Mutating an antibody Fv against a Mor family protein

The target is a Mor transcription activator family protein from Romboutsia sedimentorum.

Target sequence: MRNFKYCLSDIPKQHRELASLLGVDLYIKFCNLYGGSNIYIPTIKTLNNYARKDNIIAMSEDGHTVKEIAREFDLSTNYIRYILKKNLAD

Starting Fv, numbered sequentially along each chain: VH: EVQLVESGGGLVQPGGSLRLSCAASGFTFSNYAMHWVRQAPGKGLEWVSAIYGRRGNTYYADSVKGRFTISRDNSKNTLYLQMNSLRAEDTAVYYCARDGSSGGDIEGIFAVWGQGTLVTVSS VL: DIQMTQSPSSLSASVGDRVTITCQASQDIYDALNWYQQKPGKAPKLLIYDANKLQTGVPSRFSGSGSGTDFTFTISSLQPEDIATYYCQQDFRLPLTFGQGTKVEIK

Predicted structure:
Amino acid sequence: MRNFKYCLSDIPKQHRELASLLGVDLYIKFCNLYGGSNIYIPTIKTLNNYARKDNIIAMSEDGHTVKEIAREFDLSTNYIRYILKKNLAD
Amino acid sequence: EVQLVESGGGLVQPGGSLRLSCAASGFTFSNYAMHWVRQAPGKGLEWVSAIYGRRGNTYYADSVKGRFTISRDNSKNTLYLQMNSLRAEDTAVYYCARDGSSGGDIEGIFAVWGQGTLVTVSS
Amino acid sequence: DIQMTQSPSSLSASVGDRVTITCQASQDIYDALNWYQQKPGKAPKLLIYDANKLQTGVPSRFSGSGSGTDFTFTISSLQPEDIATYYCQQDFRLPLTFGQGTKVEIK
């Protein structure tokens, strides 16, 4: 089974776009790992929320001001200061 | 009382070096980013450099990058500016200023200034 | 870099006059604007921060307004001790930048 070569037309129609994006070999590897399961694909907004604290810290280290960061993330300057102060204490 | 006192200014030839100091008192020095701001005689104010309170990240105006080095010694409550390869256009009164943010980050509001120290770069 | 342009470069007014100084940023800085007073031989003194907030201990005749790119500083009734040069300064983005200054004199 591992040496069986698949082409795009072997992929179920509803997944051909995904297999084309990933490449057939990577799609088959994904099927080997997760076949028969349900997997939620998060939005980019959700991923950005998880990374928000790290991105705030990175912008500060790059020399962006508290006001600039607050505008980038649509947050208050007080919250940005809280994040940055907490990071120093950690 | 909150105080900043600069020292180390003087007359120097082009290409020379000077080290400025700013002694801080009356507040927790390590909690605040610190800045150097300069003013050429008869001219306006120019931001020069900043340093974070604890992390020590540094930032410079393009006009001084590669020639000036800001540093601090939190154990001595002292801010420094090492100025190398000095040019005539570096002639100014140099002020140290405390950043408004008590978190050690850059807010850029300056309520606390030193009295300034004059640097003259002349042949 | 964000350029700050003050107007006028100088003005003369009588004691009791209303004085207005304008400051324009080359791009949107929201409310990230501060005003300083500087007397000869002295360090700048913060008067107004965040465009319109009065610094502690500063007389109420001083005020600021505006947002975005256009800002105004006002002395409602000029006093003899207000003879100084006034600077606007943006704190939205490094490098921090100042206006060229406005010299205020008494007639």
């Amino acid at each position: 089974m591992r040496n069986f070569k698949y082409c795009l037309s072997d992929i179920p129609k509803q997944h051909r776009e995904l297999a084309s994006l990933l490449g057939v070999d990577l799609y088959i590897k994904f099927c080997n790992l997760y076949g028969g399961s349900n997997i939620y694909i998060p939005t980019i907004k959700t991923l950005n929320n998880y990374a928000r604290k790290d991105n705030i810290i990175a912008m500060s280290e790059d020399g962006h001001t508290v006001k600039e960061i607050a505008r980038e993330f649509d947050l208050s300057t007080n919250y940005i200061r809280y994040i940055l102060k907490k990071n120093l204490a950690d | 009382e909150v105080q900043l006192v600069e020292s180390g200014g003087g007359l120097v030839q082009p290409g020379g070096s000077l080290r400025l100091s700013c002694a801080a008192s009356g507040f927790t020095f390590s909690n605040y980013a610190m800045h150097w701001v300069r003013q050429a005689p008869g001219k306006g104010l120019e931001w020069v450099s900043a340093i974070y309170g604890r992390r020590g990240n540094t930032y410079y105006a393009d006009s001084v990058k590669g020639r000036f080095t800001i540093s601090r010694d939190n154990s001595k409550n002292t801010l420094y500016l090492q100025m190398n390869s000095l040019r005539a256009e570096d002639t100014a009164v140099y002020y140290c200023a405390r950043d408004g943010s008590s978190g050690g980050d850059i807010e850029g509001i300056f309520a606390v200034w030193g009295q300034g120290t004059l640097v003259t770069v002349s042949s | 870099d964000i350029q700050m342009t003050q107007s006028p470069s100088s003005l003369s007014a009588s004691v009791g006059d209303r004085v207005t100084i304008t400051c324009q940023a080359s791009q949107d800085i929201y409310d990230a604007l501060n005003w300083y007073q500087q007397k000869p031989g002295k360090a700048p003194k913060l008067l107004i921060y965040d465009a319109n907030k009065l610094q502690t201990g500063v007389p109420s005749r001083f005020s600021g307004s505006g947002s975005g790119t256009d800002f105004t500083f006002t002395i409602s009734s000029l006093q003899p001790e207000d003879i100084a040069t006034y600077y606007c300064q943006q704190d939205f983005r490094l490098p921090l930048t100042f206006g060229q200054g406005t010299k205020v004199e008494i007639k």

All structures and binding effects described here come from computational prediction rather than experiment.

Trial 1, VL A32V, gives a predicted loss. The alanine in CDR-L1 rests against target K67, and with valine the complex cannot be placed reliably. A branched side chain may be too bulky beside that lysine. The starting Fv remains the working design.

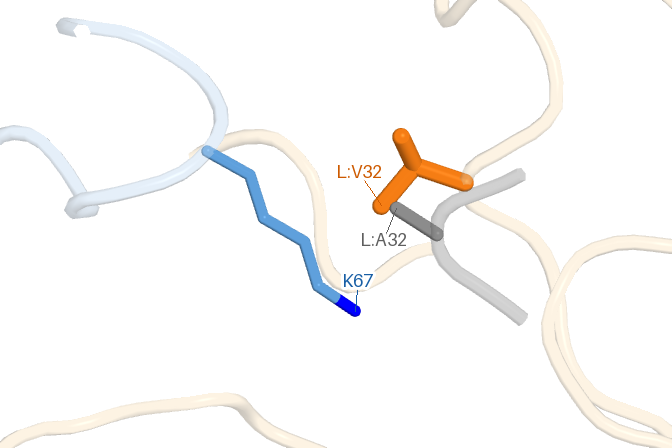
VL A32V beside target K67, with the old side chain gray, the new one orange and the target residue blue. Here and below, any dashes link polar atoms that lie close in one sampled model; only those that persist from model to model count as bonds in the text.

In trial 2, VH I106L, the modelled interaction gets stronger. This CDR-H3 residue keeps its backbone hydrogen bond to the backbone of target V66, and leucine adds packing against target G63 and T65. Moving the branch farther from the backbone may suit the shape of this target loop. The mutation is carried forward.

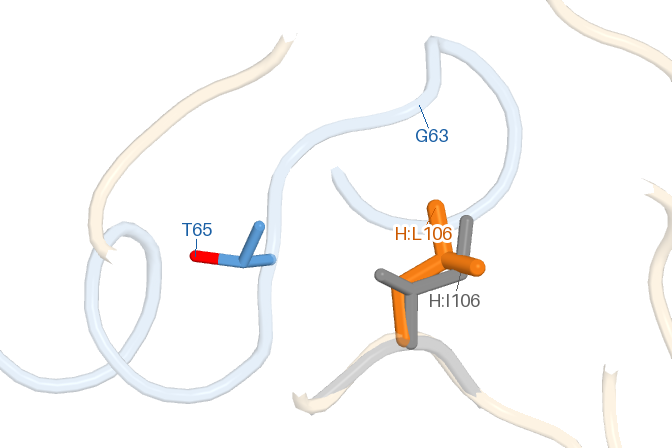
VH I106L with target G63 and T65.

Trial 3, VH N57R, is predicted to be deleterious. The CDR-H2 asparagine hydrogen-bonds to the backbone of target E61. Arginine preserves that bond and adds packing and a salt bridge with the same glutamate, so the contacts do not explain the loss. Asparagine stays.

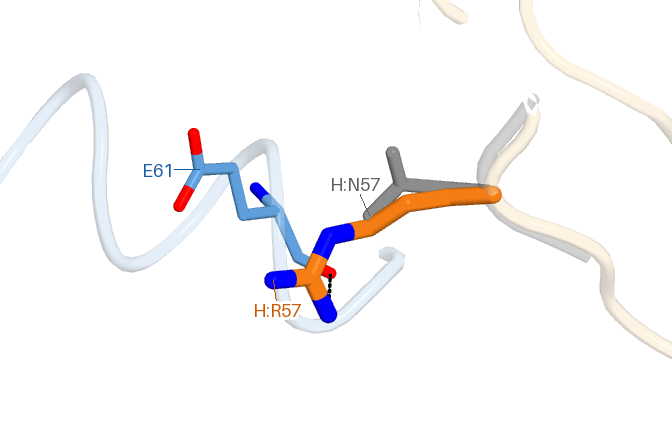
VH N57R next to target E61.

Trial 4, VH Y52F, is predicted to be neutral. Removing the hydroxyl from this CDR-H2 ring costs its hydrogen bonds to target S60, but phenylalanine still lies against that serine and also meets target E61. The bonds apparently add little net benefit. The working design keeps tyrosine.

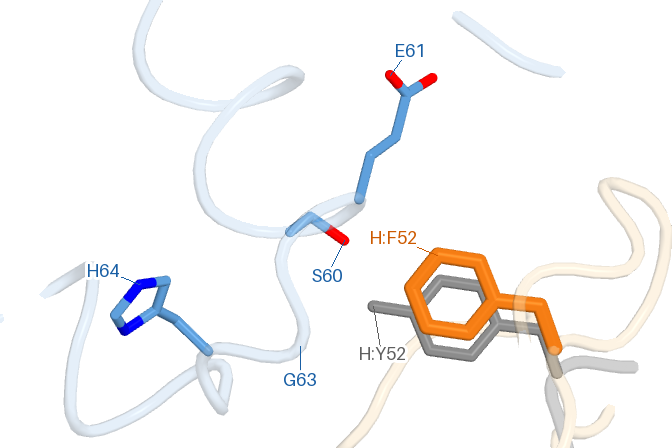
VH Y52F among target S60, E61, G63 and H64.

With VH Y59W/D105F/L106I in trial 5, the modelled interface improves. In CDR-H2, tryptophan gives up the tyrosine's hydrogen bonds to the target backbone and lies across target E61, D62 and G63. In CDR-H3, the aspartate touched target V66 and L84, while phenylalanine also reaches target R81, K85 and L88. The restored isoleucine keeps its backbone bond but loses the leucine's packing. Elsewhere, VH Y52 gains contact with target E61, and VH E107 with target V66.

An aromatic ring plausibly suits a patch of valine, leucines and the aliphatic stems of arginine and lysine, although no mutation can be credited separately. All three enter the working design.

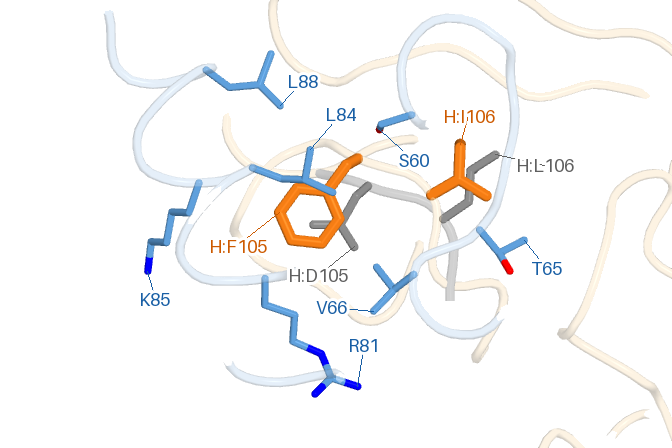
VH D105F/L106I with target residues including T65, V66, R81, L84, K85 and L88.

Trial 6, VH Y52G, is predicted to be harmless. Glycine loses the tyrosine's hydrogen bonds and packing at target S60 and E61. Other residues adjust: VH R55 shifts its packing from target L88 to E61, VH I106 meets target T65, and VH F105 leaves target L88. The new contacts may offset the missing ring. With no gain, the mutation is set aside.

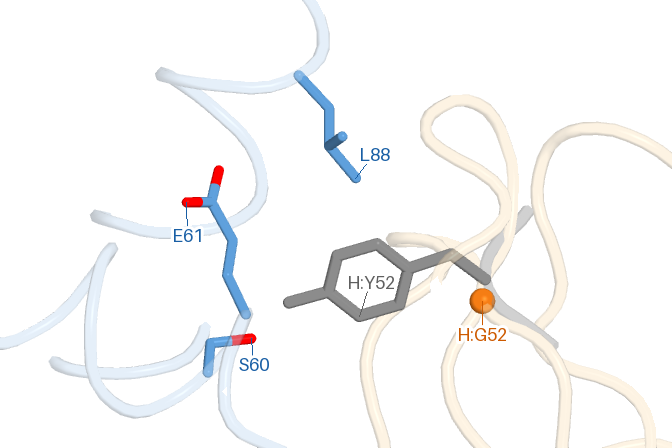
VH Y52G near target S60, E61 and L88.

Trial 7 combines VH F105E/E107R with VL Y30Q and gives a large predicted loss. Previously, VH F105 covered the nonpolar patch, VH E107 formed a salt bridge with target R81, and VL Y30 in CDR-L1 leaned on target R71. The variant has no dependable structure. Putting a charge on the patch and facing arginine with arginine are both plausible costs. None of these mutations is kept.

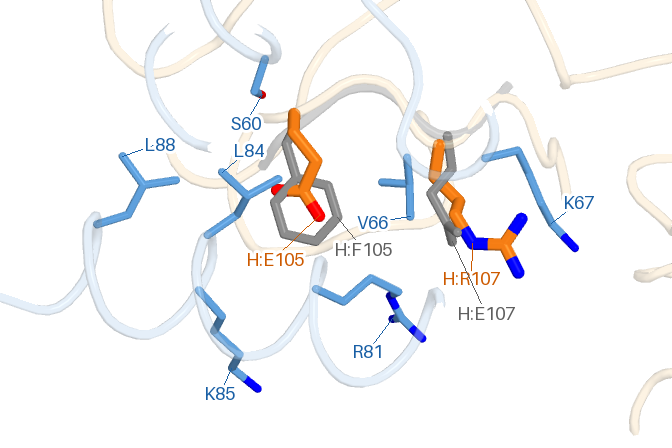
VH F105E/E107R with target residues including V66, R81, L84, K85 and L88.

In trial 8, VH W59Y/G103L/F105D, the modelled interaction gets much weaker. Tyrosine hydrogen-bonds to the backbone of target S60 but retains only target G63 from the tryptophan's packing. Leucine, replacing a CDR-H3 glycine that grazed target K85 and L88, meets target R81. Aspartate forms a salt bridge with that arginine but abandons target L84, K85 and L88, and VH Y52 also loses contacts. The new polar bonds may not repay the lost packing. The working design is unchanged.

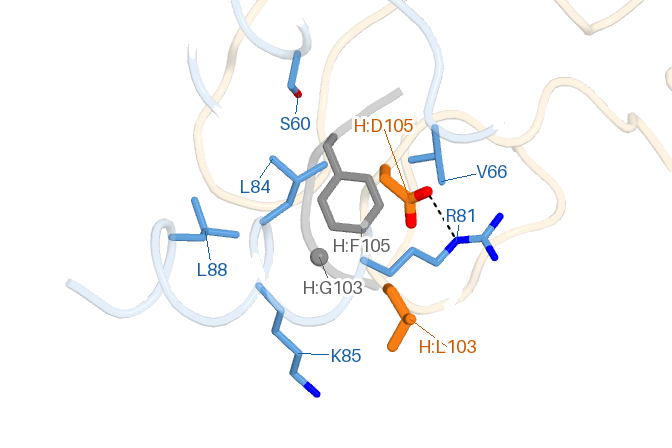
VH G103L/F105D with target residues including V66, R81, L84, K85 and L88.

Trial 9, VH R55L/F105L with VL L94G, is predicted to be very harmful. VH L55 in CDR-H2 still touches target L88 but cannot replace the arginine's salt bridge to target E61. VH L105 holds target V66, R81 and L84 but falls short of K85 and L88. In CDR-L3, glycine loses the leucine's contact with target G63. Smaller side chains seem to thin the interface in several places at once, and the variant is dropped.

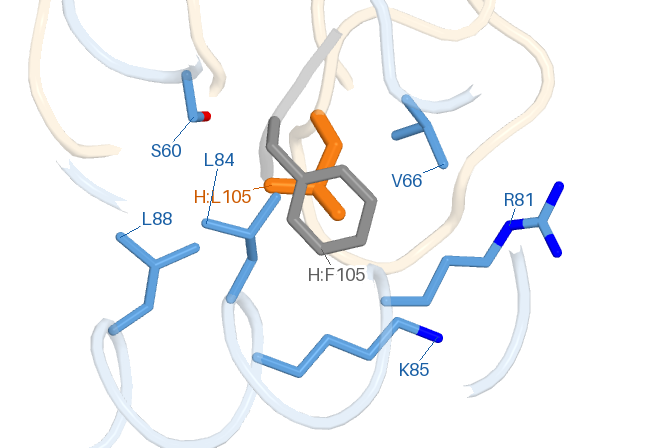
VH F105L with target residues including V66, R81, L84, K85 and L88.

Trial 10, VL D91N, gives a predicted gain. This CDR-L3 position keeps its backbone hydrogen bond to target T65 but loses its packing and salt bridge with target K67. VL D31 now pairs with that lysine, as VL D50 already does. Asparagine is similar in shape to aspartate but uncharged, so it may ease crowding of negative charges while leaving the lysine well paired. It joins the working design.

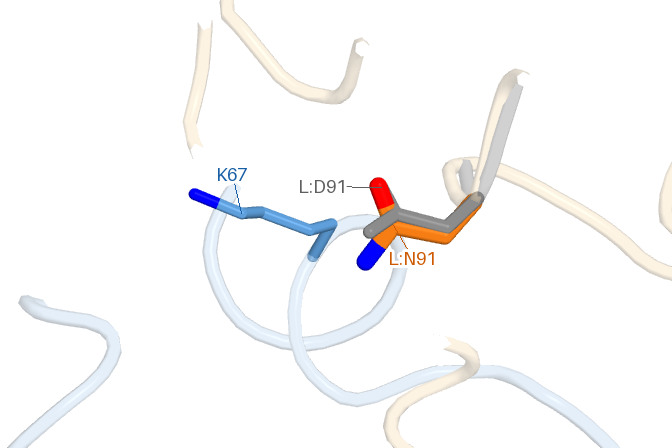
VL D91N beside target K67.

After VH Y52H in trial 11, the modelled interaction is about as strong as before. Histidine loses the tyrosine's hold on target S60 and E61 and only brushes target L88. VH R55 moves its packing to target E61, and VH R54 meets target L88 as VH F105 leaves it. Again the surrounding residues appear to compensate. Tyrosine is retained.

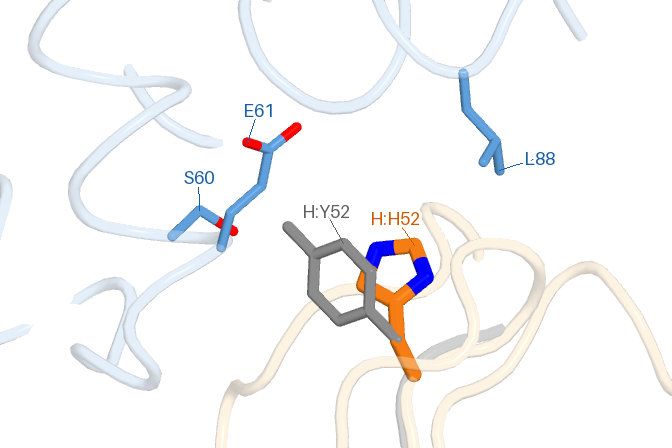
VH Y52H near target S60, E61 and L88.

Trial 12 introduces VH Y52W/R55Q/F105L, and the modelled interface deteriorates sharply. Tryptophan extends the ring's packing to target L88 but loses the hydrogen bond to target S60. Glutamine makes no lasting contact where arginine paired with target E61, and leucine again misses target K85 and L88. Because this trial and trial 9 both alter VH positions 55 and 105, neither isolates the cause. The working design stands.

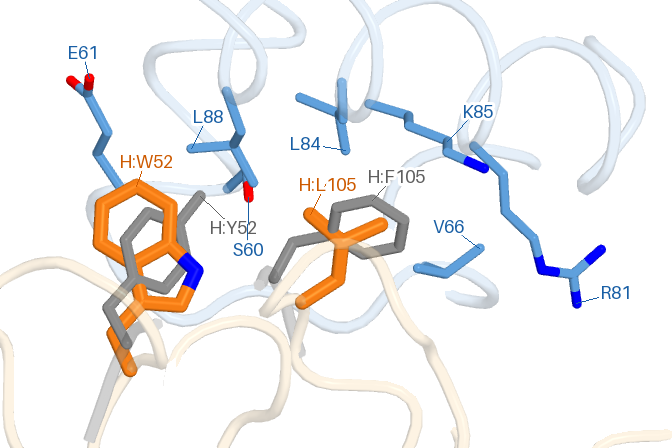
VH Y52W/F105L with target S60, E61, V66, R81, L84, K85 and L88.

Trial 13, VL D50L/F92Y/R93L, is predicted to be strongly deleterious. VL D50 in CDR-L2 and VL R93 in CDR-L3 formed salt bridges with target K67 and E68, respectively, while VL F92 lay against target K67, E68 and R71. No reliable binding arrangement emerges for the variant. Leucines probably match this charged surface poorly, and the effect of the added hydroxyl cannot be separated. All three mutations are discarded.

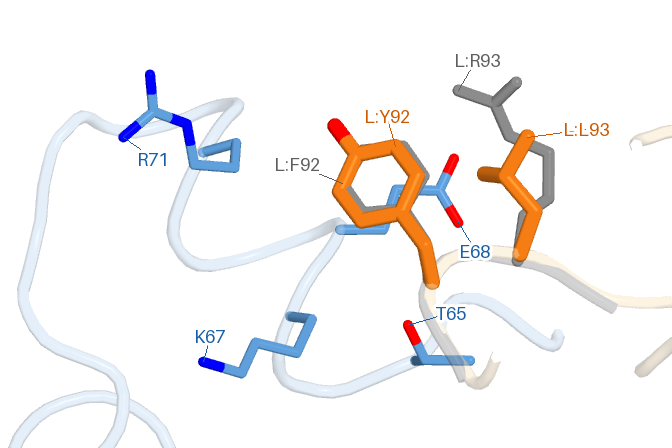
VL F92Y/R93L with target T65, K67, E68 and R71.

In trial 14, VH E107K produces a large predicted loss. The glutamate touched target V66 and paired with target R81, whereas the lysine variant cannot be positioned with confidence. Here the charge reversal is tested alone, and replacing attraction with repulsion is the likely explanation, consistent with trial 7. Glutamate stays.

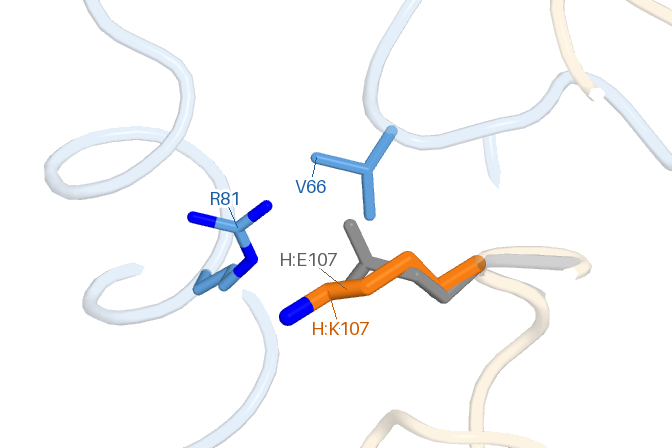
VH E107K laid onto the earlier design's pose, with target V66 and R81.

Trial 15, VH G104V, is predicted to be harmful. The CDR-H3 glycine only skims target L88, and valine makes similarly faint contact with target A89, so contacts explain little. The loop may need a backbone shape that glycine adopts more easily. The working design keeps glycine.

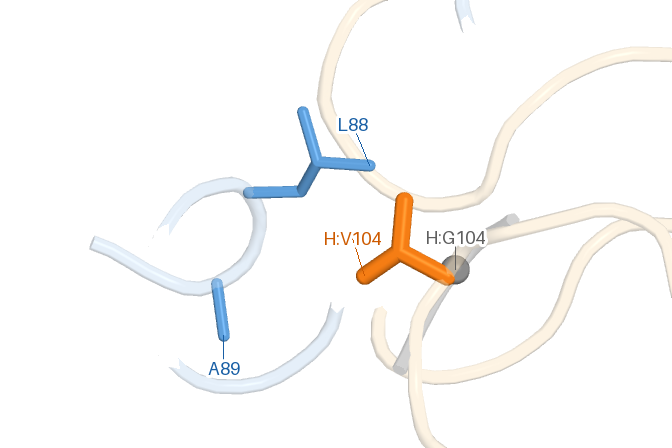
VH G104V near target L88 and A89.

Trial 16, VH R55S, is predicted to be neutral. Serine loses both the salt bridge to target E61 and the packing against target L88, while VH W59 picks up contact with that glutamate. The arginine thus seems dispensable on its own, which points toward the other mutations, or their combination, in trials 9 and 12. Serine is not adopted.

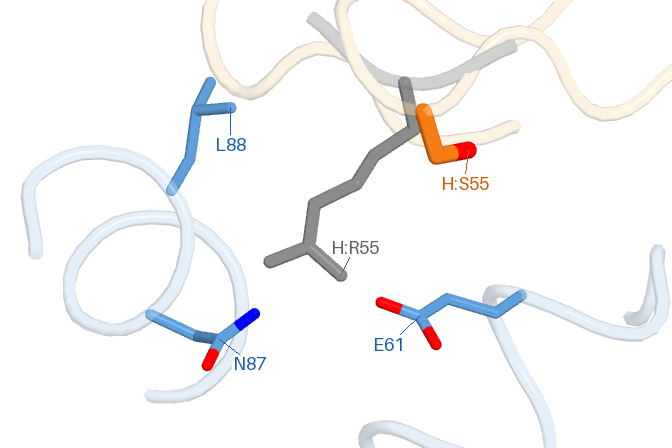
VH R55S near target E61, N87 and L88.

The best design overall is the one from trial 10, carrying VH Y59W/D105F and VL D91N. It shows a large predicted gain over the start, with moderate confidence in its modelled interface.

Final sequence: VH: EVQLVESGGGLVQPGGSLRLSCAASGFTFSNYAMHWVRQAPGKGLEWVSAIYGRRGNTWYADSVKGRFTISRDNSKNTLYLQMNSLRAEDTAVYYCARDGSSGGFIEGIFAVWGQGTLVTVSS VL: DIQMTQSPSSLSASVGDRVTITCQASQDIYDALNWYQQKPGKAPKLLIYDANKLQTGVPSRFSGSGSGTDFTFTISSLQPEDIATYYCQQNFRLPLTFGQGTKVEIK

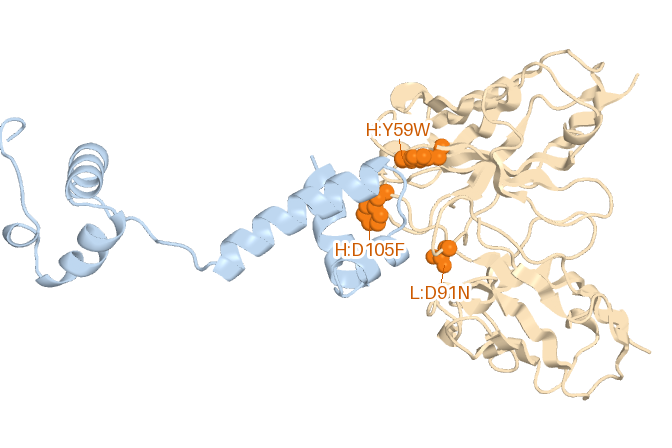
The whole final complex, with the target pale blue, the binder pale orange and side chains that differ from the start as orange spheres.

The predictions favor a CDR-H3 with an acidic side chain at VH 107 facing target R81, a backbone hydrogen bond from VH 106 to target V66, and glycine at VH 104. They also appear to favor phenylalanine at VH 105, spread over target V66, R81, L84, K85 and L88. Every replacement of that ring accompanies a large predicted loss, though always alongside other mutations. Leucine at VH 106 is predicted to be helpful in the starting Fv but is untested beside the phenylalanine.

Around target K67, E68 and R71, the favored design offers acidic VL D31 and D50, neutral VL N91, basic VL R93, aromatic VL Y30 and F92, and small VL A32. VH W59 and VL L94 cover target G63. Of these positions, only VL 32 and 91 are tested singly. VH 52 and 55 tolerate every single substitution tried, despite their visible contacts.

The predictions argue against a positive charge at VH 107, valine at VL 32 or VH 104, arginine at VH 57 and, less directly, nonpolar replacements for VL D50 and R93. An added salt bridge does not by itself bring a predicted gain on this target.